# Mutations in a nanobody designed against a Quadrisphaera DUF4276 family protein

Target, a DUF4276 family protein from Quadrisphaera: MPDPQDLVGVLVEGETDLPAVDSLLASCGLARDAARTIVALGKGQLDSRIASVNRNARRQRWFVLRDLDRDGGRCALVLRRSLLAPERQEPDLVLRIAVTSLESWLLADSEAFAEHFKVPLSKVPGRPDDLDDAKVALVNACRSSQSRAVRAGMVPPAQTRRRVGPEYVALIGDYCREAWRPTVAATGSPSLERALRDIRRRFGGDS

Starting nanobody (VHH), numbered sequentially like the target: QVQLQESGGGLVQPGGSLRLSCAASGTIINLYQWGWYRQAPGKERELVASILSDGEAMYAESVEGRFTISRDNVKNTLYLQMNSLKPEDTAMYYCRDVLGTSWGQGTQVTVSS

In silico complex, binder last:
Amino acid sequence: MPDPQDLVGVLVEGETDLPAVDSLLASCGLARDAARTIVALGKGQLDSRIASVNRNARRQRWFVLRDLDRDGGRCALVLRRSLLAPERQEPDLVLRIAVTSLESWLLADSEAFAEHFKVPLSKVPGRPDDLDDAKVALVNACRSSQSRAVRAGMVPPAQTRRRVGPEYVALIGDYCREAWRPTVAATGSPSLERALRDIRRRFGGDS
Amino acid sequence: QVQLQESGGGLVQPGGSLRLSCAASGTIINLYQWGWYRQAPGKERELVASILSDGEAMYAESVEGRFTISRDNVKNTLYLQMNSLKPEDTAMYYCRDVLGTSWGQGTQVTVSS
């Protein structure tokens, strides 16, 4: 059970982000505070809540994860600055941008991804930070899986408008909990490396 | 053990209204973020409205201005008032603690001319 002093409030774009955030925080000795978890309905709702979360960070620690996607002129620094303006960032707020989205972070541990999803390593994108749509790329890698369960769960049925398979949330969650290594992924993802560094600096004290 | 019972669905014409209810037991709705999800045939299940523990509401763009989430803390019941219904709102609707892991039976909403 986590010590109450290790709890972090979380604001994310969607519930599929939560297992990754849990793994990320756990790698830093922290835990997500279930009572202070806000799942926004997309980036517009997330963006509009940043000011109030920043003000609450005077009292409690907050981690906010926002995908870059195509925003901020595709520049994480520009996006992050625009999301905080005109507020002065409180010391207990960590606001980080996943480049190009959270799925890029998940793909950056290419060996864990390939092994967990039974995908040939050659089919895992080598430069996930360059992907236009990391979610599509992740699903496409899973089309090559040797596992029928992975293909059926991760890949959308033919002739539907779904972007992901029916078990995507559950299977990504399993990956995040069982195999994904944030510290390894960070070696291939500067935005993840910066996120880990910021969490440790603001929530872990100087060590 | 959390138990959920969704109700209030039905067949309506475009422009009509429905009010969905979700009775919960084994949990307290106002302590957590709760939401209404919907799943149309061939589409992903999506969160369309939610209410935070402090009572603030959030809505997907596709329903903002038309849907209103609310709760009755005495009855431990979550509501979704759906106005100006469109055919694209046709779906099975579910309530859930956003952090929960189980789904109820849902309630069908069908909007057809």
């Amino acid at each position: 059970m986590p010590d109450p002093q290790d709890l972090v409030g979380v604001l994310v774009e969607g519930e599929t982000d939560l297992p990754a955030v849990d793994s990320l925080l756990a790698s830093c000795g922290l835990a997500r505070d279930a009572a202070r978890t806000i799942v926004a309905l997309g980036k517009g709702q997330l963006d509009s809540r940043i000011a109030s979360v920043n003000r609450n960070a005077r009292r409690q620690r907050w981690f906010v994860l926002r995908d870059l996607d195509r925003d901020g002129g595709r520049c994480a620094l520009v996006l992050r600055r625009s999301l905080l303006a005109p507020e002065r960032q409180e010391p207990d707020l960590v606001l980080r941008i996943a480049v190009t989205s959270l799925e890029s972070w998940l793909l950056a541990d290419s060996e864990a991804f390939a092994e967990h999803f039974k995908v040939p390593l050659s089919k895992v994108p080598g430069r996930p930070d360059d992907l236009d749509d990391a979610k599509v790329a992740l699903v496409n890698a899973c089309r090559s899986s040797q596992s029928r369960a992975v293909r059926a769960g991760m890949v959308p049925p033919a002739q539907t408008r779904r972007r992901v398979g029916p078990e995507y949330v559950a299977l990504i969650g399993d990956y995040c909990r069982e195999a994904w290594r944030p510290t390894v992924a960070a070696t291939g993802s500067p935005s993840l490396e910066r996120a880990l560094r910021d969490i440790r600096r603001r929530f872990g004290g100087d060590s | 053990q959390v138990q959920l019972q969704e109700s209030g669905g039905g067949l309506v014409q475009p422009g009509g209204s429905l009010r969905l209810s979700c009775a919960a037991s084994g949990t307290i709705i106002n302590l957590y973020q709760w939401g209404w999800y919907r799943q149309a045939p061939g589409k992903e299940r999506e969160l369309v409205a939610s209410i935070l523990s402090d009572g603030e509401a959030m809505y997907a763009e596709s329903v903002e201005g038309r849907f209103t989430i609310s709760r009755d803390n005495v009855k431990n019941t979550l509501y979704l008032q759906m106005n100006s219904l469109k055919p694209e709102d046709t779906a099975m609707y579910y309530c859930r603690d956003v952090l929960g892991t189980s789904w109820g039976q849902g309630t069908q909403v069908t909007v057809s001319s």

All structures and binding outcomes described here come from computational prediction, not from measurement.

## 1. Met58Trp

Met58Trp, in CDR2, is predicted to weaken binding severely. The methionine lies against target Ala40, Leu41, Gln45 and Arg49, whereas the candidate has no reliable pose. A rigid indole may not fit where a flexible chain does, and Met58 stays.

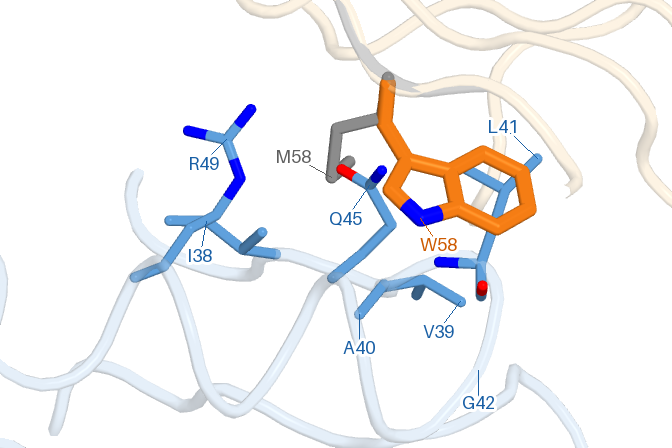
Met58Trp overlaid on the parent pose near target Ala40, Leu41, Gln45 and Arg49, with the old side chain gray, the new one orange and target residues blue. Only one of the repeated predictions is pictured each time, with dashes for its possible hydrogen bonds; only those that persist from model to model count as bonds in the text.

## 2. Ser53Trp

With Ser53Trp in CDR2, the candidate ranks better and becomes the parent sequence. Serine makes no consistent contact, but tryptophan reaches target Arg36 and Ile38. Its broad ring plausibly covers nonpolar surface that serine leaves exposed.

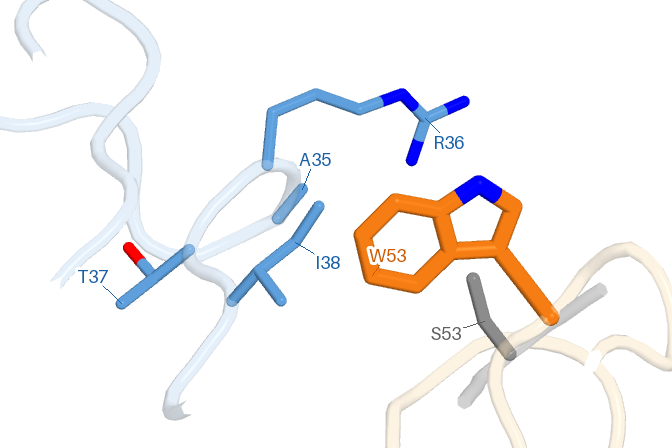
Ser53Trp beside target Ala35, Arg36, Thr37 and Ile38.

## 3. Trp53Phe/Val98Gln

Trp53Phe/Val98Gln is predicted to diminish binding sharply and is discarded. In the parent sequence, Trp53 meets target Arg36 and Ile38, and CDR3 Val98 meets target Val39. The candidate cannot be placed with confidence. The smaller ring, the polar amide at a nonpolar contact, or both could be responsible.

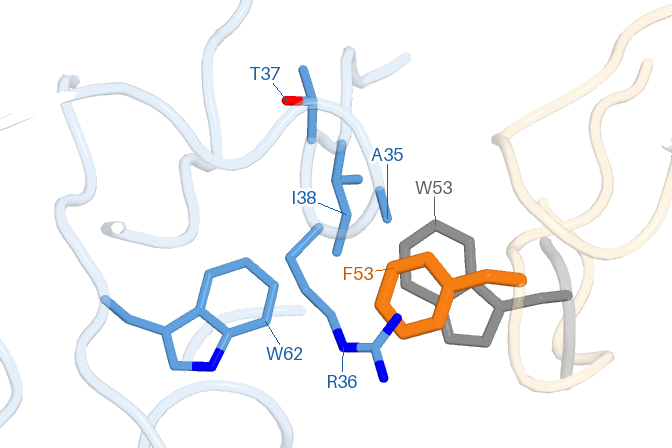
Trp53Phe near target Arg36, Ile38 and Trp62.

## 4. Ser50Trp/Glu56Met

The CDR2 pair Ser50Trp/Glu56Met ranks far worse and is not kept. Ser50 only grazes target Leu41, while Glu56 forms a salt bridge with target Arg49. No dependable pose emerges for the candidate. Methionine cannot preserve the charge pair and tryptophan may crowd the interface, but their effects are not separated.

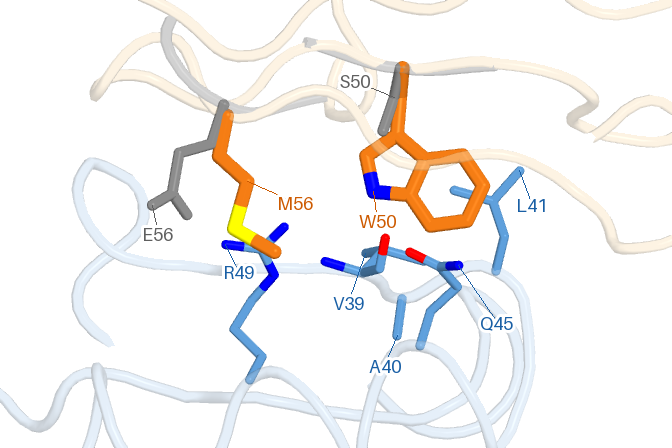
Ser50Trp/Glu56Met overlaid on the parent pose near target Leu41, Gln45 and Arg49.

## 5. Leu52Tyr/Leu99Met

A large loss of binding is predicted for Leu52Tyr/Leu99Met, so both leucines remain. CDR2 Leu52 rests against target Ile38, and CDR3 Leu99 against target Ala34 and Thr37. The candidate's pose is too uncertain to show new contacts, and this comparison alone cannot apportion the loss.

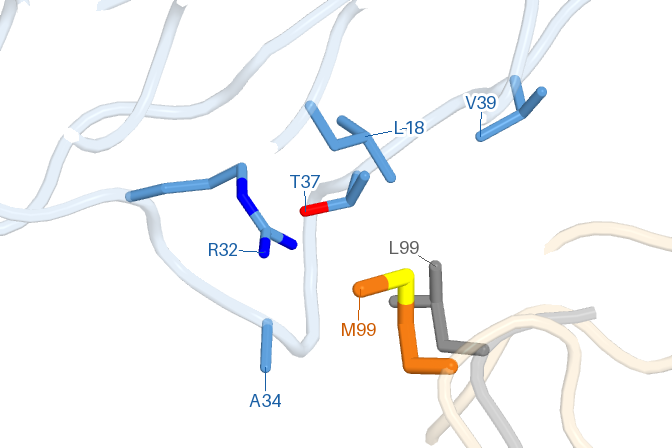
Leu99Met near target Ala34, Thr37 and Val39.

## 6. Ile28Thr/Trp53Ala

Ile28Thr/Trp53Ala ranks about level with the parent sequence, which is retained. CDR1 position 28 has no stable target contact with either side chain. Alanine at 53 gives up the contacts with target Arg36 and Ile38, while binder Gln33 gains one with target Val39. The tryptophan is therefore dispensable in this combination, although the contacts do not establish why.

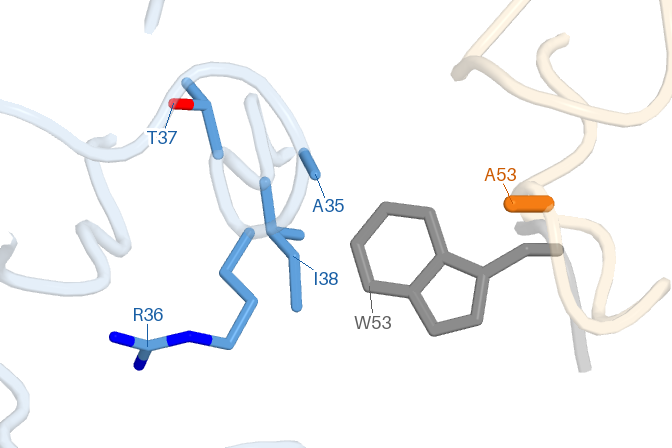
Trp53Ala beside target Arg36, Thr37 and Ile38.

## 7. Leu99Phe

Leu99Phe is predicted to weaken binding and is set aside. Like leucine, phenylalanine touches target Ala34 and Thr37, and it adds target Arg32. Binder Tyr32 also gains contact with target Ala34. These additions do not explain the decline, and they show that more contact need not mean a better fit.

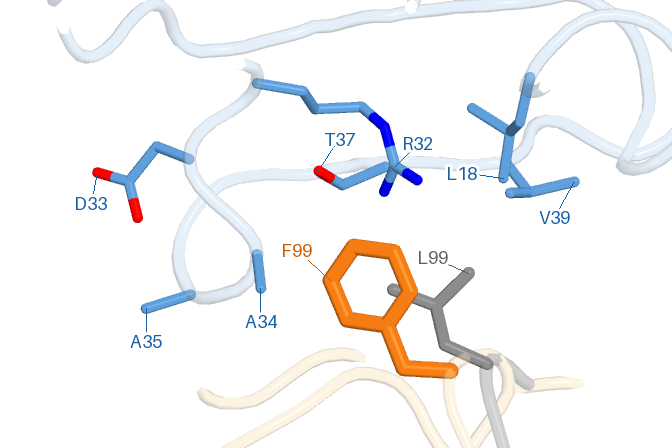
Leu99Phe among target Arg32, Ala34 and Thr37.

## 8. Leu99Arg

Leu99Arg is predicted to boost binding greatly, and the candidate becomes the parent sequence. Arginine keeps the contact with target Ala34, loses that with Thr37 and forms no salt bridge. Nearby, binder Val98 shifts from target Val39 to Thr37, binder Gln33 gains contact with Val39, and binder Tyr32 with Ala34. A flexible side chain with a water-compatible tip may let CDR1 and CDR3 settle more favorably.

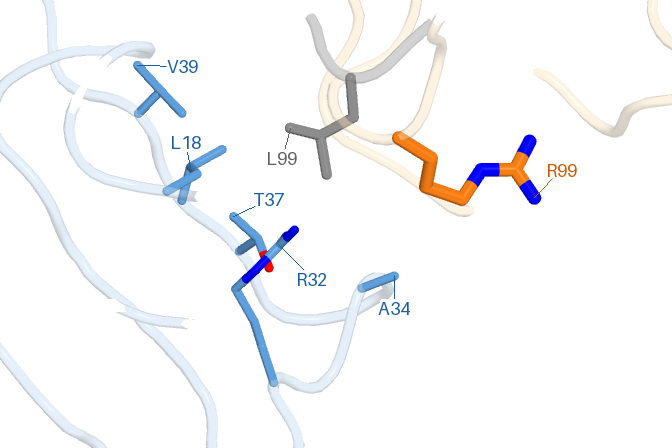
Leu99Arg near target Arg32, Ala34, Thr37 and Val39.

## 9. Arg96Thr

The CDR3 mutation Arg96Thr ranks worse, so arginine is retained. Arg96 forms a salt bridge with target Glu15, whereas the short, neutral threonine makes no lasting contact. Framework Tyr37 of the binder also loses its packing against Glu15. This glutamate appears to favor a long, positively charged partner.

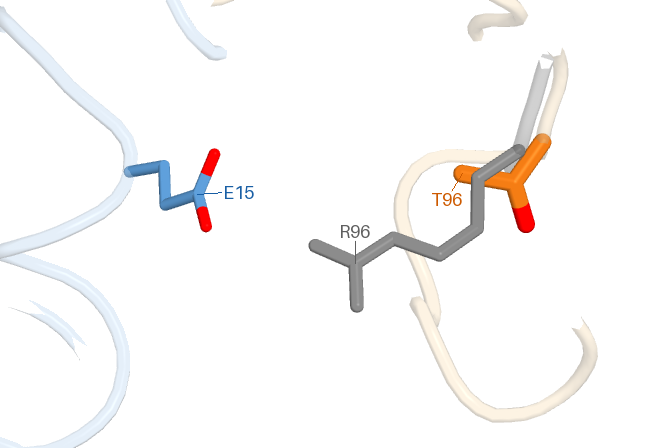
Arg96Thr with target Glu15.

## 10. Trp53Tyr

Binding is predicted to diminish with Trp53Tyr, which is not carried forward. In the current parent sequence, Trp53 spans target Arg36, Thr37, Ile38 and Trp62. Tyrosine holds only Ile38 and Trp62, although binder Leu52 gains contact with target Arg49. Reduced coverage may matter here, but ring size is not a general rule, since alanine was tolerated alongside Ile28Thr in an earlier background.

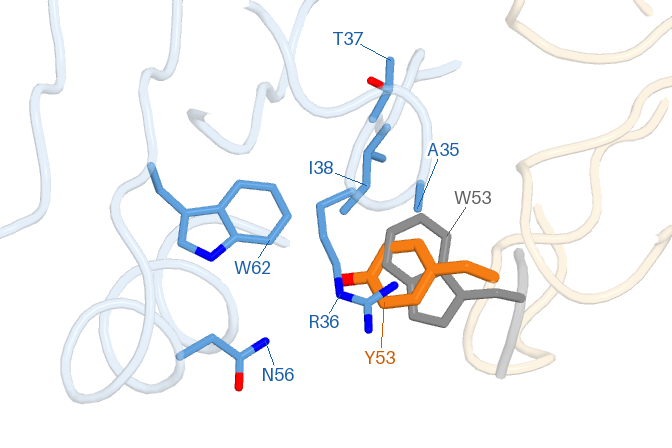
Trp53Tyr beside target Arg36, Thr37, Ile38 and Trp62.

## 11. Leu52Lys/Tyr59Ile

Leu52Lys/Tyr59Ile, in CDR2, ranks much worse and is dropped. Leu52 contacts target Ile38, and the backbone of Tyr59 hydrogen-bonds to target Gln45. The candidate lacks a trustworthy pose. Lysine would bring charge to a nonpolar contact near target Arg49, and β-branched isoleucine might disturb the backbone, but neither is tested alone.

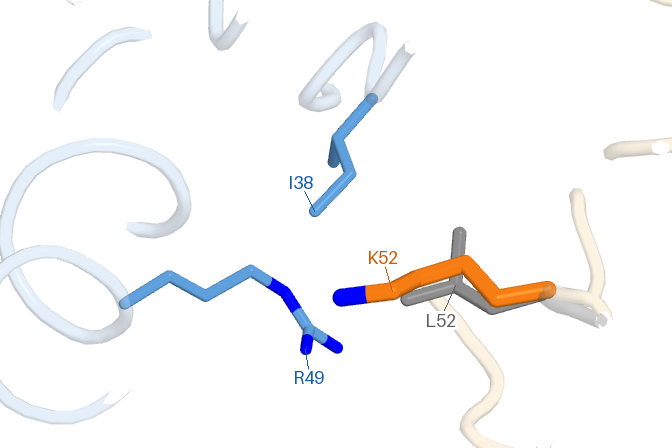
Leu52Lys overlaid on the parent pose near target Ile38 and Arg49.

## 12. Leu52Tyr

On its own, Leu52Tyr is predicted to weaken binding markedly, and leucine stays. Tyrosine preserves the contact with target Ile38 and adds a hydrogen bond to the backbone of target Val39. Binder Asp54 gains a salt bridge with target Arg49, while binder Trp53 loses target Thr37. The contacts scarcely account for so large a loss, though the bulkier ring may strain CDR2. This mutation could also suffice to explain candidate 5.

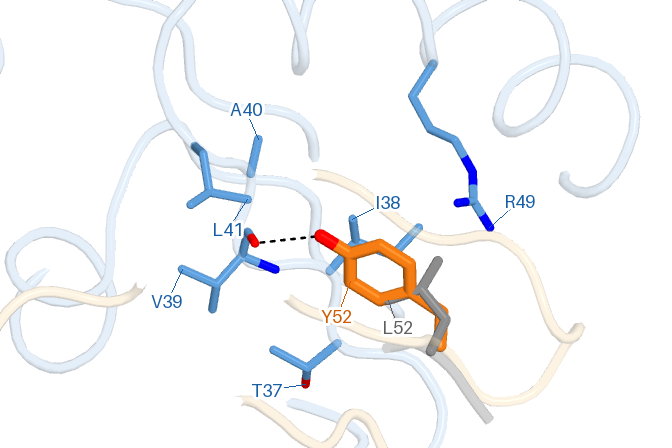
Leu52Tyr near target Ile38, Val39 and Arg49.

## 13. Glu56Asp/Tyr59His

Glu56Asp/Tyr59His is predicted to strengthen binding and gives the new parent sequence. Asp56 maintains the salt bridge with target Arg49, and His59 the backbone hydrogen bond to target Gln45. The backbone of binder Ala57 gains a hydrogen bond to Arg49. The shorter acid may draw the arginine toward CDR2, but the credit belongs to the pair.

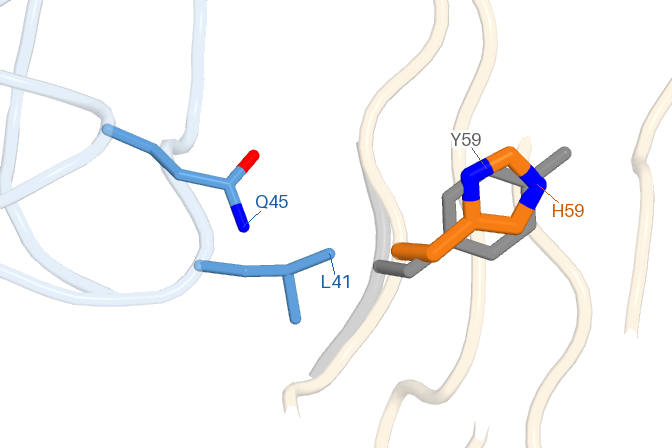
Tyr59His beside target Leu41 and Gln45.

## 14. Ile29Val

Ile29Val, in CDR1, ranks far worse and is rejected. Ile29 has no persistent target contact, yet removing one methylene leaves the candidate without a well-defined pose. Interface contacts offer no explanation, though the isoleucine may support the shape of the loop.

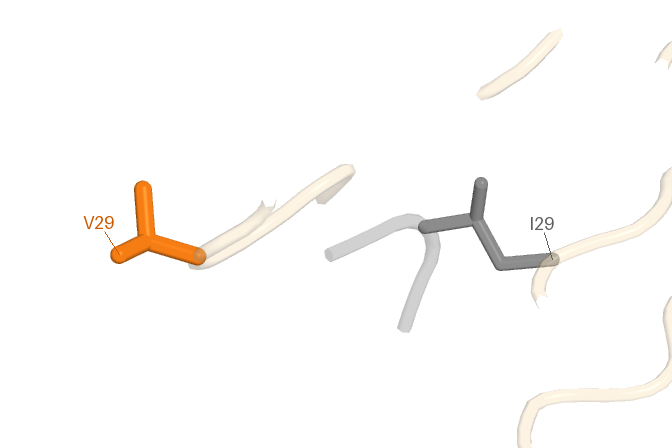
Ile29Val overlaid on the parent pose, with no target residue close enough to draw.

## 15. Ser50Arg

Ser50Arg is predicted to diminish binding, leaving the parent sequence unchanged. Serine lightly touches target Val39 and Leu41. Arginine lies against Leu41 but brings its positive charge close to target Arg49. Binder Ala57 loses its hydrogen bond to Arg49, and binder Trp53 and Met58 lose target Thr37 and Ala40, respectively. Crowding and repulsion are both plausible causes.

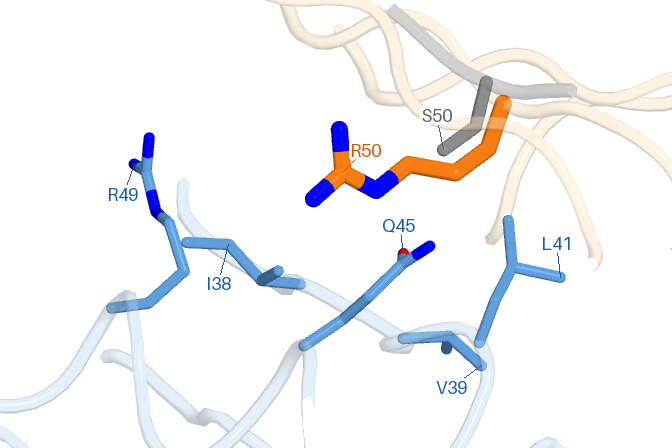
Ser50Arg near target Val39, Leu41 and Arg49.

## 16. Trp53Pro/Asp56Gly

The candidate carrying Trp53Pro/Asp56Gly ranks much worse and is not adopted. Proline merely brushes target Ala35, giving up the tryptophan's contacts with Arg36, Thr37, Ile38 and Trp62. Glycine abolishes the salt bridge with target Arg49. Binder Tyr32 and Val98 also lose target Ala35 and Thr37, respectively. Both mutations could alter the CDR2 backbone, and their contributions are unresolved.

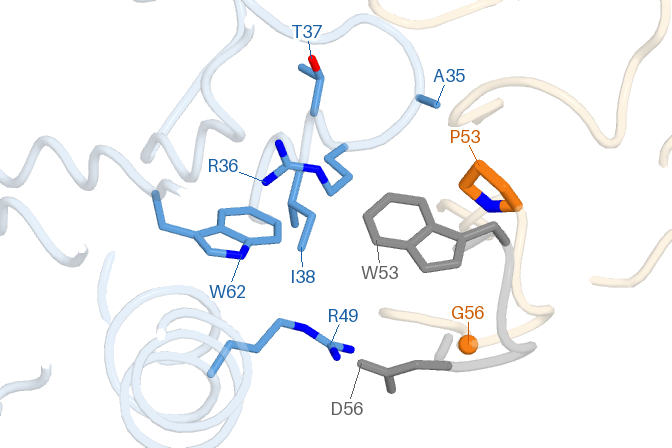
Trp53Pro/Asp56Gly near target Arg36, Ile38, Arg49 and Trp62.

## 17. Leu31Met

Leu31Met, in CDR1, leaves predicted binding essentially unchanged, and Leu31 is kept. Both side chains only skim target Ala35 and Arg36, consistent with a peripheral position that tolerates a similar nonpolar residue.

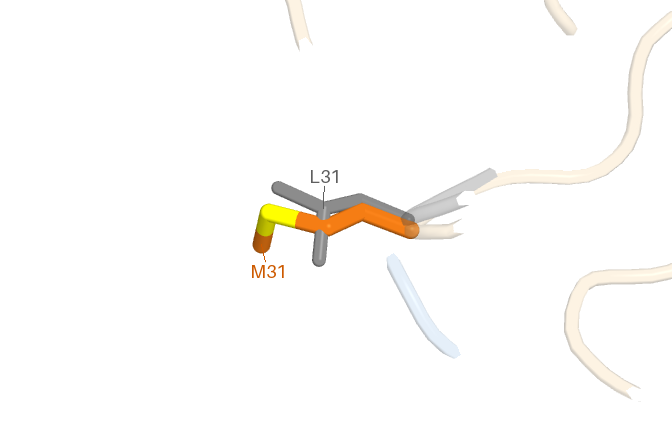
Leu31Met, with no target residue close enough to draw.

## Final design and the target's preferences

The best design is candidate 13, which carries Ser53Trp/Glu56Asp/Tyr59His/Leu99Arg. It ranks far better than the starting nanobody, and its interface is predicted with confidence.

Final sequence: QVQLQESGGGLVQPGGSLRLSCAASGTIINLYQWGWYRQAPGKERELVASILWDGDAMHAESVEGRFTISRDNVKNTLYLQMNSLKPEDTAMYYCRDVRGTSWGQGTQVTVSS

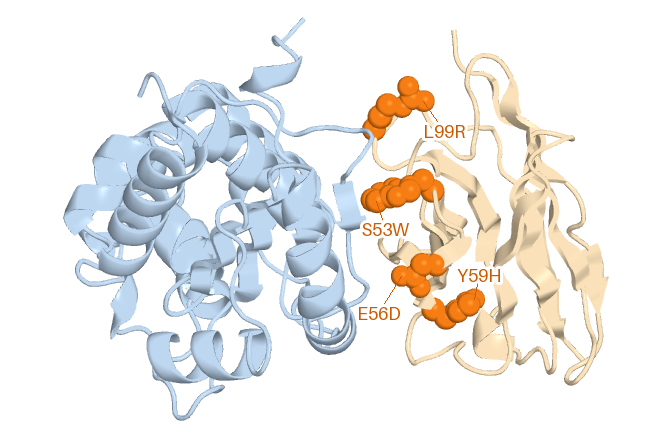
The final complex, with the target pale blue, the binder pale orange and side chains that differ from the start shown as orange spheres.

The predictions favor a binder that covers the target from Ala34 to Leu41. Binder Tyr32 and Arg99 meet Ala34, Val98 meets Thr37, Gln33 hydrogen-bonds to the Val39 backbone, and Leu47 meets Leu41. Arginine is clearly preferred to leucine or phenylalanine at 99. Leucine at 52 suits target Ile38, and flexible Met58 fits against target Ala40, Gln45 and Arg49. Tryptophan at 53, reaching target Arg36 through Ile38 and Trp62, ranks above serine or tyrosine, although it is not always essential.

Complementary charges flank this patch. Target Glu15 favors binder Arg96, supported by a hydrogen bond from Tyr37. Target Arg49 pairs with an acid at binder position 56, best as Asp56 together with His59. Backbone hydrogen bonds from binder Gly42, Ala57 and His59 to target Arg162, Arg49 and Gln45, respectively, add further anchors.

The predictions disfavor tyrosine at binder position 52, tryptophan at 58, arginine at 50 beside target Arg49, and mutations that remove either salt bridge. They also disfavor shortening binder Ile29 to valine, even though it makes no stable contact with the target.